# Mutations in an antibody Fv against a ubiquitin-like domain-containing protein

The target was a ubiquitin-like domain-containing protein from a marine sediment metagenome.

Target sequence: MAGQPMKVTVDSNMSIYGVFQPPIDIELQEPENTLRGLLKGLSDLCKSVDFISRGEIGSDIQKVLVNDEESYSLDNALHDGDKVTVVVEMAPLGGG

Starting Fv, numbered sequentially along each chain: VH: QVQLQQSGAELVKPGASVKLSCKASGYSSFRAGAYWVKQRPGQGLEWIGEIITFLNKINFNEKFKSKATLTVDKSSSTAYMQLSSLTSEDSAVYYCTRGGSLDYWGQGTLVTVSA VL: DIQMTQSPASLSVSVGETVTITCRASENIYNALAWYQQKQGKSPQLLVYAASKLEDGVPSRFSGSGSGTQYSLKINSLQSEDFGSYYCQHYYNRPWTFGGGTKLEIK

Co-folded model of the target and the binder:
């Protein structure tokens, strides 16, 4: 049904103290059940990592995998049970 | 541009409850959560708590967990905070915000608790 | 809980001067620090996040610095619109806490 929450699992090569401890289940809802919606939500939770800015994949992101395949299709739908891996550039600045 | 419109000022008696609203307009929604901050006259800012719909989780500053109840109506893009058992200590301006870094703020709602 | 100690509590300065406001956290917050400006009768506005990153639209005369437990906000060449109150805030863990504020007044 439209508007039902769905879950995606987000994994990453890093965690952010007190905010983001991957792997983590994220609830998404139409029309924001997309990679763009996911990255914007992560940015809202954790501003210390640039996940997405100005409509583009953020500068702190090395690559993104959806179900283990590299993907940058920001507006294609994600589905319940999808796995999204966000590989963050390992900058010398910790803690965000 | 993100805008958060909060409900109007409240004048209430001790012991009553009040429900404050915060409506996101334009493109904005509370996809990752809504956050609430208290400011008493002449005093600084206090974080009350958050409702993070992304994580299906509600977190409170311990000081407020028995005082405040947080909800979000996603279909109307409106966040709510109910304050119960009001005392004079609850007289303050209450802000809603969006985002984990508090980058968008509503205009505030003044609550005055007076006998 | 992490306590944020902000100084000075108030400052009287002239347009064109340079101002530094400091904030000390009771333990390491790993640059998870924001600065807000609040003008009289208005809501707070985010200026700086991640200790040193300027929010979009904030003039470059504002800059943040610091690490560990010690952080600063600097305002170069103060403008008349910069008067108001300034708050630091950590977002490292819960609960989030704010500094006590700095009131910046025109001399």
């Amino acid at each position: 049904m439209a508007g039902q929450p769905m879950k995606v699992t987000v994994d990453s090569n890093m965690s952010i103290y007190g905010v983001f401890q991957p792997p983590i289940d994220i609830e998404l809802q139409e029309p924001e059940n997309t990679l763009r919606g996911l990255l914007k939500g992560l940015s809202d939770l954790c501003k210390s990592v640039d996940f997405i800015s100005r409509g583009e994949i953020g500068s702190d992101i090395q690559k993104v995998l959806v179900n283990d395949e590299e993907s940058y299709s920001l507006d294609n739908a994600l589905h319940d049970g999808d796995k999204v891996t966000v590989v963050v550039e390992m900058a010398p600045l910790g803690g965000g | 541009q993100v805008q958060l419109q909060q409900s109007g000022a409240e004048l209430v008696k001790p012991g009553a409850s009040v429900k404050l609203s915060c409506k996101a307009s334009g493109y904005s929604s509370f996809r990752a959560g809504a956050y609430w901050v208290k400011q008493r006259p002449g005093q600084g800012l206090e974080w009350i708590g958050e409702i993070i719909t992304f994580l299906n989780k509600i977190n409170f500053n311990e000081k407020f967990k028995s005082k405040a109840t947080l909800t979000v109506d996603k279909s109307s893009s409106t966040a709510y905070m109910q304050l119960s058992s009001l005392t004079s200590e609850d007289s303050a301006v209450y802000y809603c915000t969006r985002g984990g870094s508090l980058d968008y703020w509503g205009q505030g709602t003044l609550v005055t608790v007076s006998a | 809980d992490i306590q944020m100690t902000q100084s000075p509590a108030s400052l009287s300065v002239s347009v064109g001067e340079t101002v530094t406001i400091t904030c000390r956290a009771s333990e390491n917050i790993y640059n998870a620090l924001a600065w807000y400006q609040q003008k009289q009768g208005k809501s707070p506005q985010l200026l700086v996040y991640a200790a040193s990153k300027l929010e979009d639209g904030v003039p470059s005369r504002f800059s943040g610095s610091g690490s560990g437990t010690q952080y600063s906000l600097k305002i170069n060449s103060l403008q008349s619109e910069d008067f108001g109150s300034y708050y630091c805030q950590h977002y490292y863990n819960r609960p989030w806490t704010f500094g006590g504020g700095t009131k910046l007044e025109i001399k």

All structures and binding effects described here were computed, not measured.

## Variant 1

With heavy Phe54 to Val and light Asp56 to Asn, predicted binding strength was far lower than for the starting design. Heavy Phe54, in CDR-H2, had rested against target Ile26, Leu28, Leu38 and Gly41, with a backbone hydrogen bond to Glu27, whereas light Asp56 was peripheral. The variant could not be placed reliably. Valine may have been too short for this hydrophobic patch, although the mutations were not separated.

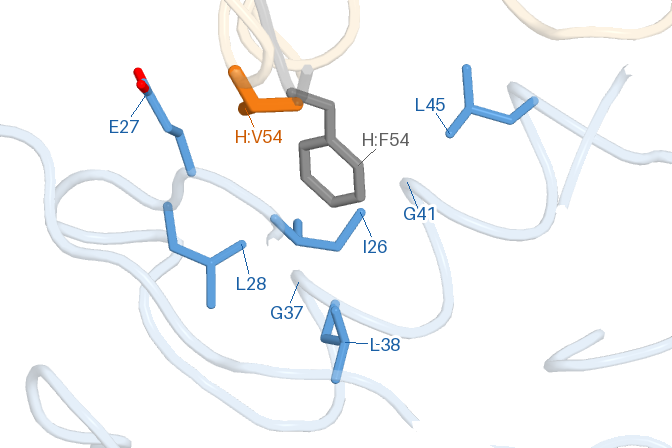
Heavy Phe54 to Val near target Ile26, Leu28 and Leu38, with the old side chain gray, the new one orange and target residues blue. Dashes in these pictures mark polar contacts in a single prediction; the text counts only contacts that most of the models share.

## Variant 2

Light Tyr92 to Gly improved predicted binding. The CDR-L3 tyrosine had lain against target Tyr17, which glycine only grazed. Neighboring light Asn93 gained a hydrogen bond to that residue, and heavy Phe54 reached target Leu42, while heavy Ile52 left target Leu45. Glycine may have let the loop settle more favorably. This variant became the template, the best design so far and the basis for further mutations.

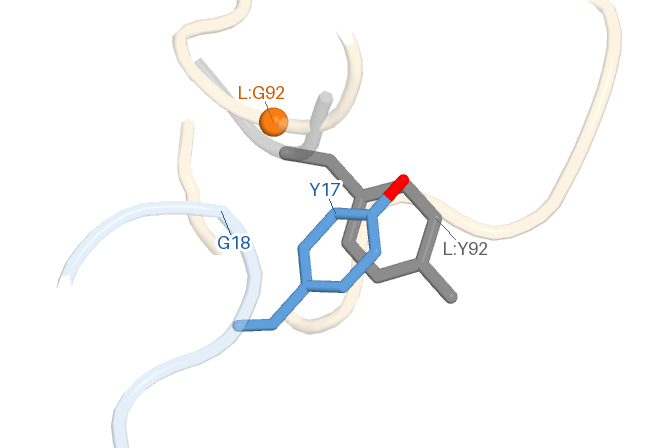
Light Tyr92 to Gly beside target Tyr17 and Gly18.

## Variant 3

Engineered into the template, heavy Arg31 to His, light Tyr30 to Asn and light Asn93 to Thr greatly loosened modelled binding. In CDR-H1, histidine traded arginine's salt bridges with target Glu32 and Asp44 for a hydrogen bond to the Gly37 backbone. Light Asn30 still contacted target Tyr17, but light Thr93 lost the hydrogen bond to it. Polar losses on either chain could have contributed.

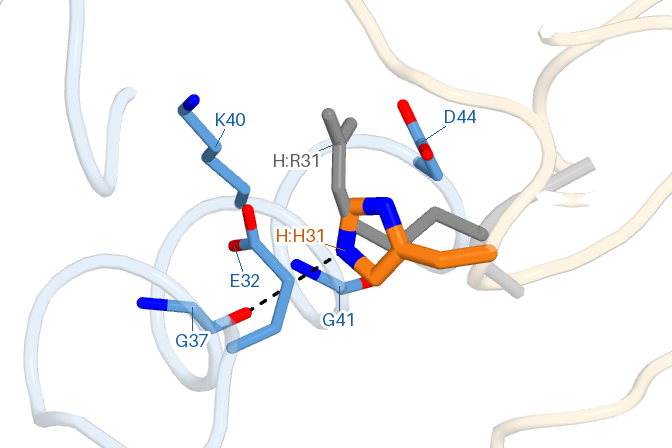
Heavy Arg31 to His near target Glu32, Gly37 and Asp44.

## Variant 4

Heavy Arg31 to Lys, light Tyr91 to Glu and light Gly92 to Tyr gave a large predicted loss in affinity. No dependable complex emerged. Lysine kept the positive charge, but glutamate put a charge where light Tyr91 had covered hydrophobic target Val19, and restoring light Tyr92 undid the earlier favorable mutation.

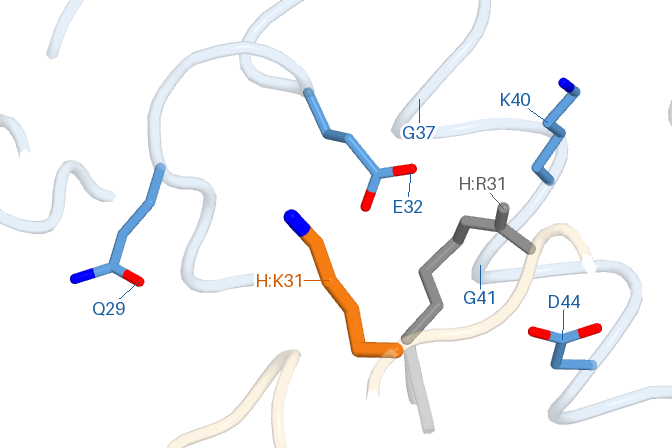
Heavy Arg31 to Lys near target Glu32, Lys40 and Asp44.

## Variant 5

The computed effect of light Arg94 to Asn was strongly unfavorable for binding. This CDR-L3 arginine had hydrogen-bonded to the backbone of target Gly18. The shorter, neutral asparagine plausibly could not replace it, although the variant's placement was too uncertain to confirm this.

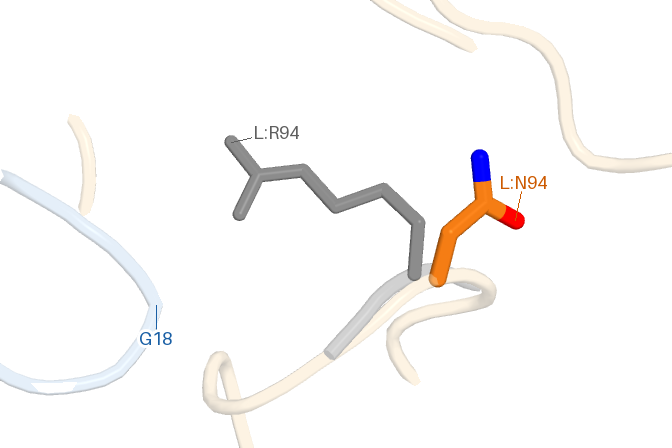
Light Arg94 to Asn beside target Gly18.

## Variant 6

With heavy Arg31 to Glu, light Ala32 to Leu and light Arg94 to Leu, predicted binding strength fell far below the template's. No clear binding mode was found. Glutamate may have been repelled by target Glu32 and Asp44, and light Leu32 may have crowded target Tyr17. The light Leu94 side chain could not hydrogen-bond to target Gly18.

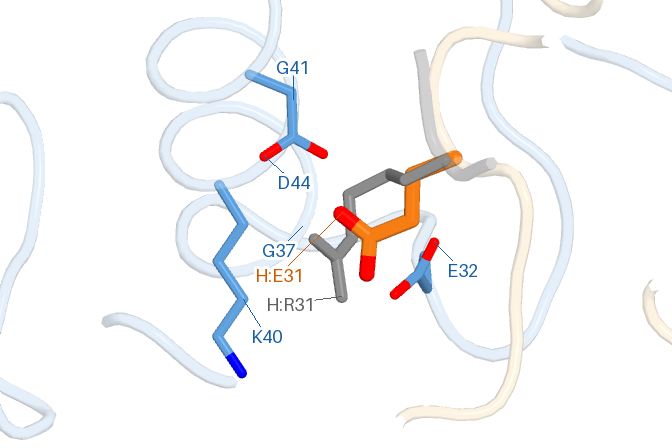
Heavy Arg31 to Glu near target Glu32, Lys40 and Asp44.

## Variant 7

After heavy Arg31 to Lys and light Tyr49 to Arg, modelled binding deteriorated sharply. Light Tyr49, a framework residue, had leaned on target Lys47 and Ser48, so arginine there may have brought like charges together. Without a reliable structure or separate mutations, the cause remained open.

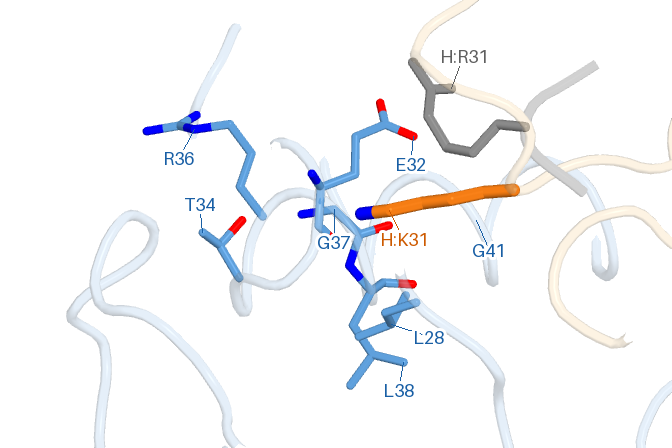
Heavy Arg31 to Lys near target Glu32, Gly37 and Gly41.

## Variant 8

Introduced into the template, light Asn28 to Tyr and Ile29 to Thr weakened predicted binding. Both CDR-L1 positions only brushed target Tyr17, before and after. Elsewhere, light Leu46 lost contact with target Lys47, but the local contacts did not explain the result.

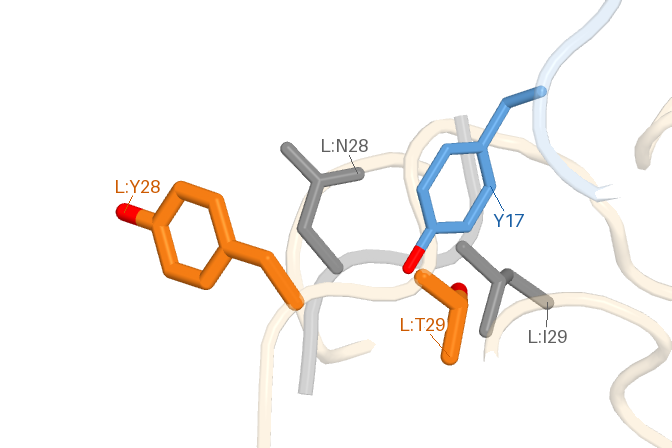
Light Asn28 to Tyr and Ile29 to Thr beside target Tyr17.

## Variant 9

For light Lys53 to Asn and Gly92 to Tyr, the prediction was a loss in affinity. Light Asn53 gave up a marginal contact with target Ser48. Light Tyr92 again lay against target Tyr17, and the hydrogen bond from light Asn93 disappeared. This mirrored variant 2, suggesting that the bond was worth more than the ring contact.

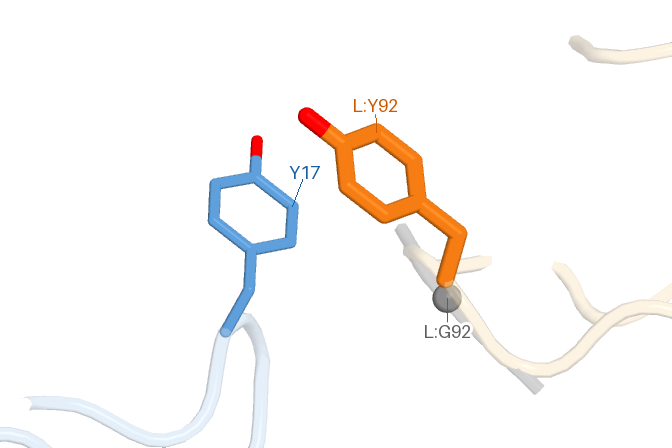
Light Gly92 to Tyr beside target Tyr17.

## Variant 10

Together, heavy Arg31 to His, heavy Leu55 to Ile and light Tyr30 to Gly were computed to be unfavorable for binding. The Fv shifted, moving heavy residue 55 from target Leu45 to Val19, Ile24 and Ile26. Neither heavy His31 nor light Gly30 held a consistent contact. The new hydrophobic contacts apparently did not offset the lost salt bridges and the lost ring against target Tyr17.

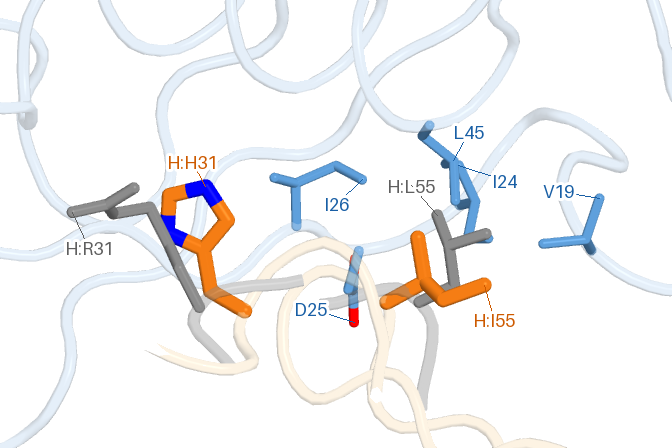
Heavy Arg31 to His and Leu55 to Ile, with target Val19, Ile24, Ile26 and Leu45.

## Variant 11

Predicted binding strength for light Gly92 to Leu was far lower than for the template. Glycine had sat just within reach of target Tyr17 and Gly18, and the variant had no well-defined placement. Because the larger tyrosine had been less damaging, side-chain shape or backbone freedom probably mattered more than size alone.

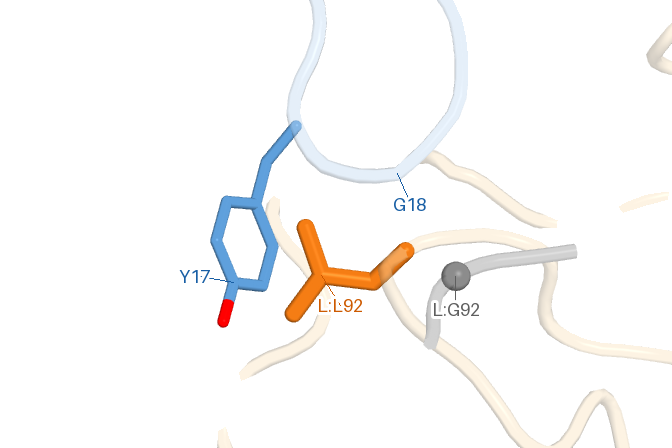
Light Gly92 to Leu beside target Tyr17 and Gly18.

## Variant 12

With heavy Gly99 to Arg, modelled binding deteriorated. The CDR-H3 arginine only skimmed target Gly18, Asp44 and Leu45, forming no salt bridge, while heavy Gly100 lost its backbone hydrogen bond with target Asp44. The added side chain may have disturbed the loop.

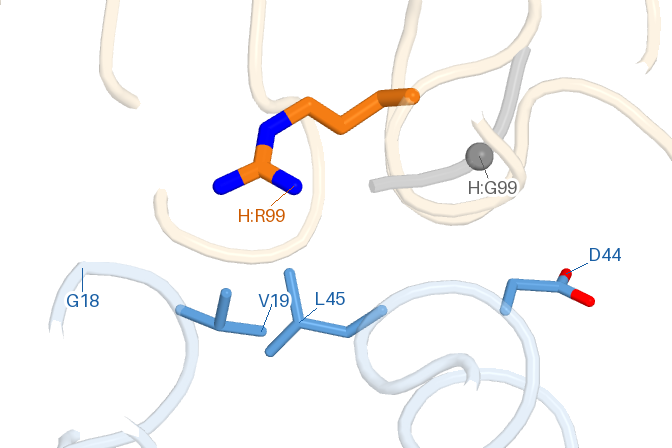
Heavy Gly99 to Arg near target Gly18, Asp44 and Leu45.

## Variant 13

Built into the template, heavy Arg31 to His, Thr53 to Lys and Ser101 to Gln tightened predicted binding. Heavy Gln101 kept serine's contact with target Lys47 and added a hydrogen bond to its backbone, plausibly through its longer reach. Heavy His31 lost the salt bridges but also removed a positive charge near target Lys40. Heavy residue 53 stayed at the fringe of target Glu27. No mutation could be credited alone, and all three entered the template.

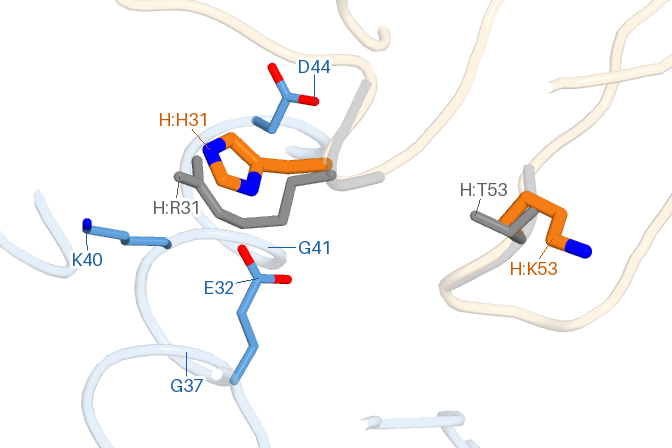
Heavy Arg31 to His and Thr53 to Lys, with target Glu32, Lys40 and Asp44.

## Variant 14

Heavy Asp103 to Glu and light Tyr30 to Phe gave a predicted gain in affinity. Light Phe30 stayed against target Tyr17, so that contact did not need the hydroxyl. Heavy Glu103 lost aspartate's salt bridge with target Lys47, and heavy Arg98 lost its own with target Asp44. These contacts did not explain the gain. Both mutations were carried forward.

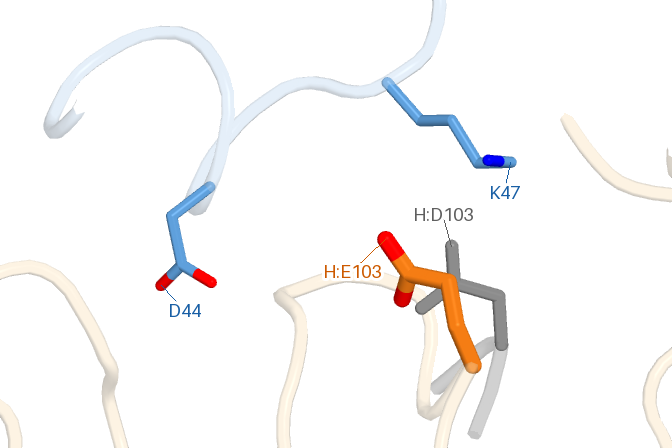
Heavy Asp103 to Glu near target Asp44 and Lys47.

## Variant 15

The computed effect of heavy Tyr27 to Phe, heavy Phe54 to Tyr and light Asn93 to Val was strongly unfavorable. The complex could not be modelled with confidence. The mutations removed groups able to hydrogen-bond from heavy Tyr27 to target Asp44 and from light Asn93 to target Tyr17, and added a hydroxyl at the hydrophobic patch. Any of these could have been costly.

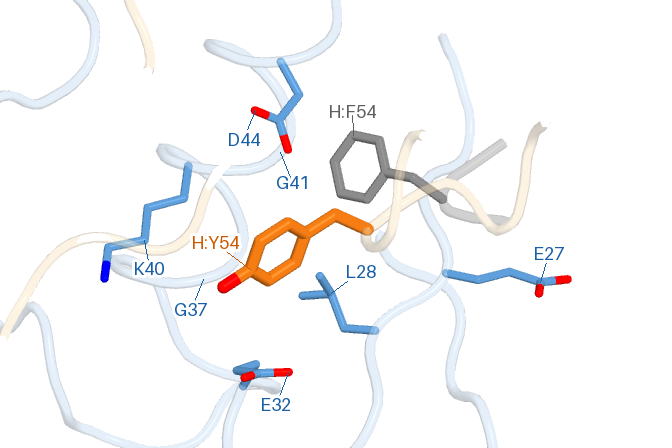
Heavy Phe54 to Tyr, with target Glu27, Leu28 and Gly41.

## Variant 16

Predicted binding strength for heavy Phe54 to Leu was far below the template's. The ring had contacted target Ile26, Leu28, Leu38, Gly41, Leu42 and Leu45, and leucine yielded no trustworthy placement. Hydrophobicity alone thus seemed insufficient, and the site probably favored a broad, flat ring.

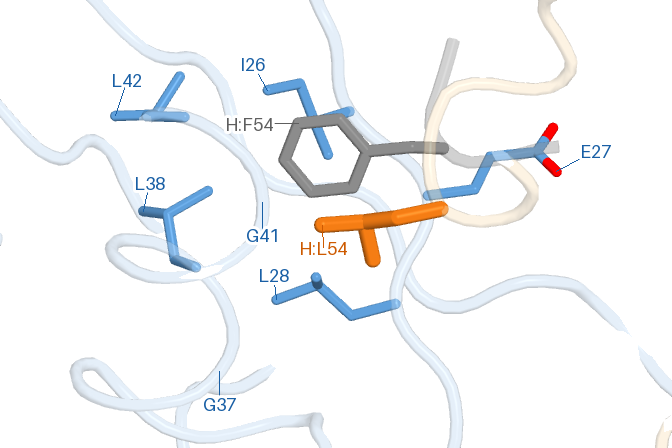
Heavy Phe54 to Leu near target Ile26, Leu28, Leu38 and Leu42.

## Variant 17

With heavy Phe30 to Tyr, light Ala32 to Asp and light Lys53 to Ser, modelled binding deteriorated greatly. Their respective contacts with target Glu32, Tyr17 and Ser48 faded or vanished. Light Tyr91 also left target Val19, and light Asn93 lost its backbone hydrogen bond to target Tyr17. A charge at light position 32 may have unsettled this region, although it was not tested alone.

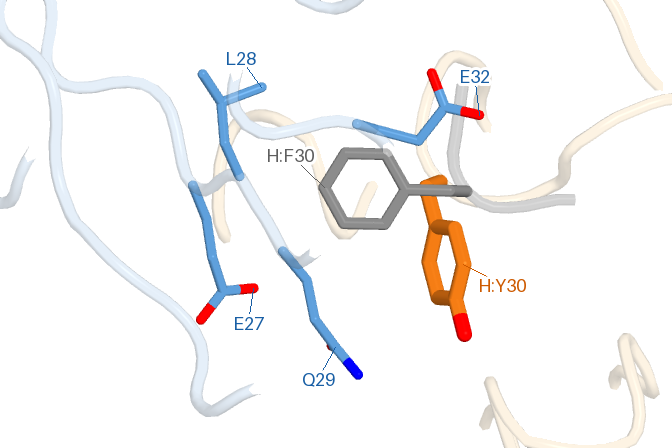
Heavy Phe30 to Tyr near target Gln29 and Glu32.

## Final design and target preferences

Variant 14 was the best overall, with predicted binding far better than at the start. It carried heavy Arg31 to His, Thr53 to Lys, Ser101 to Gln and Asp103 to Glu, with light Tyr30 to Phe and Tyr92 to Gly.

Final Fv: VH: QVQLQQSGAELVKPGASVKLSCKASGYSSFHAGAYWVKQRPGQGLEWIGEIIKFLNKINFNEKFKSKATLTVDKSSSTAYMQLSSLTSEDSAVYYCTRGGQLEYWGQGTLVTVSA VL: DIQMTQSPASLSVSVGETVTITCRASENIFNALAWYQQKQGKSPQLLVYAASKLEDGVPSRFSGSGSGTQYSLKINSLQSEDFGSYYCQHYGNRPWTFGGGTKLEIK

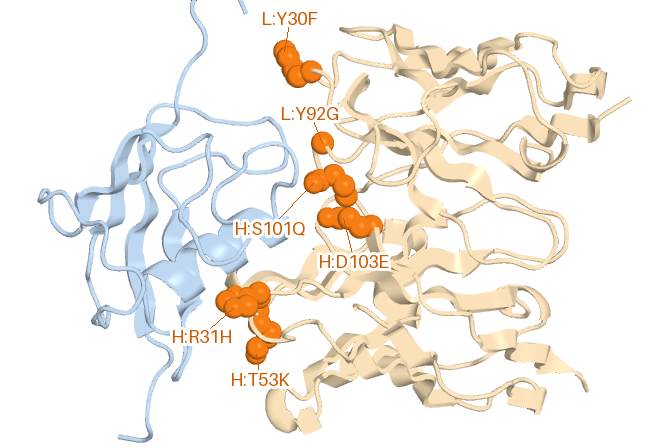
The final complex, with the target pale blue, the Fv pale orange and side chains that differ from the start as orange spheres.

The predictions favored phenylalanine at heavy position 54, against the hydrophobic patch between the target's strand and helix. At the target's Tyr17 to Val19 loop, they favored a flexible glycine at light 92 and a long hydrogen-bond donor, arginine, at light 94. Glycine at heavy 99 appeared to preserve the neighboring backbone bond to target Asp44. Single mutations supported each of these preferences.

Combined mutations and the final contacts suggested, less firmly, aromatic residues at light 30 and 91, a small residue at light 32 and asparagine at light 93 around the same target loop. The polar surface suited hydrogen-bonding side chains: heavy His31 met target Glu32, heavy Tyr27 met target Asp44, and heavy Gln101 reached the backbone of target Leu45 and Lys47. Light Tyr49 and Glu55 gave target Lys47 a ring and an opposite charge.

The predictions disfavored aliphatic residues at heavy 54, bulky replacements for either glycine and loss of light Arg94. Variants with new charges at light 32, 49 or 91 also fared poorly. Overall, modelled binding seemed to depend more on close fit and hydrogen bonds than on keeping every salt bridge.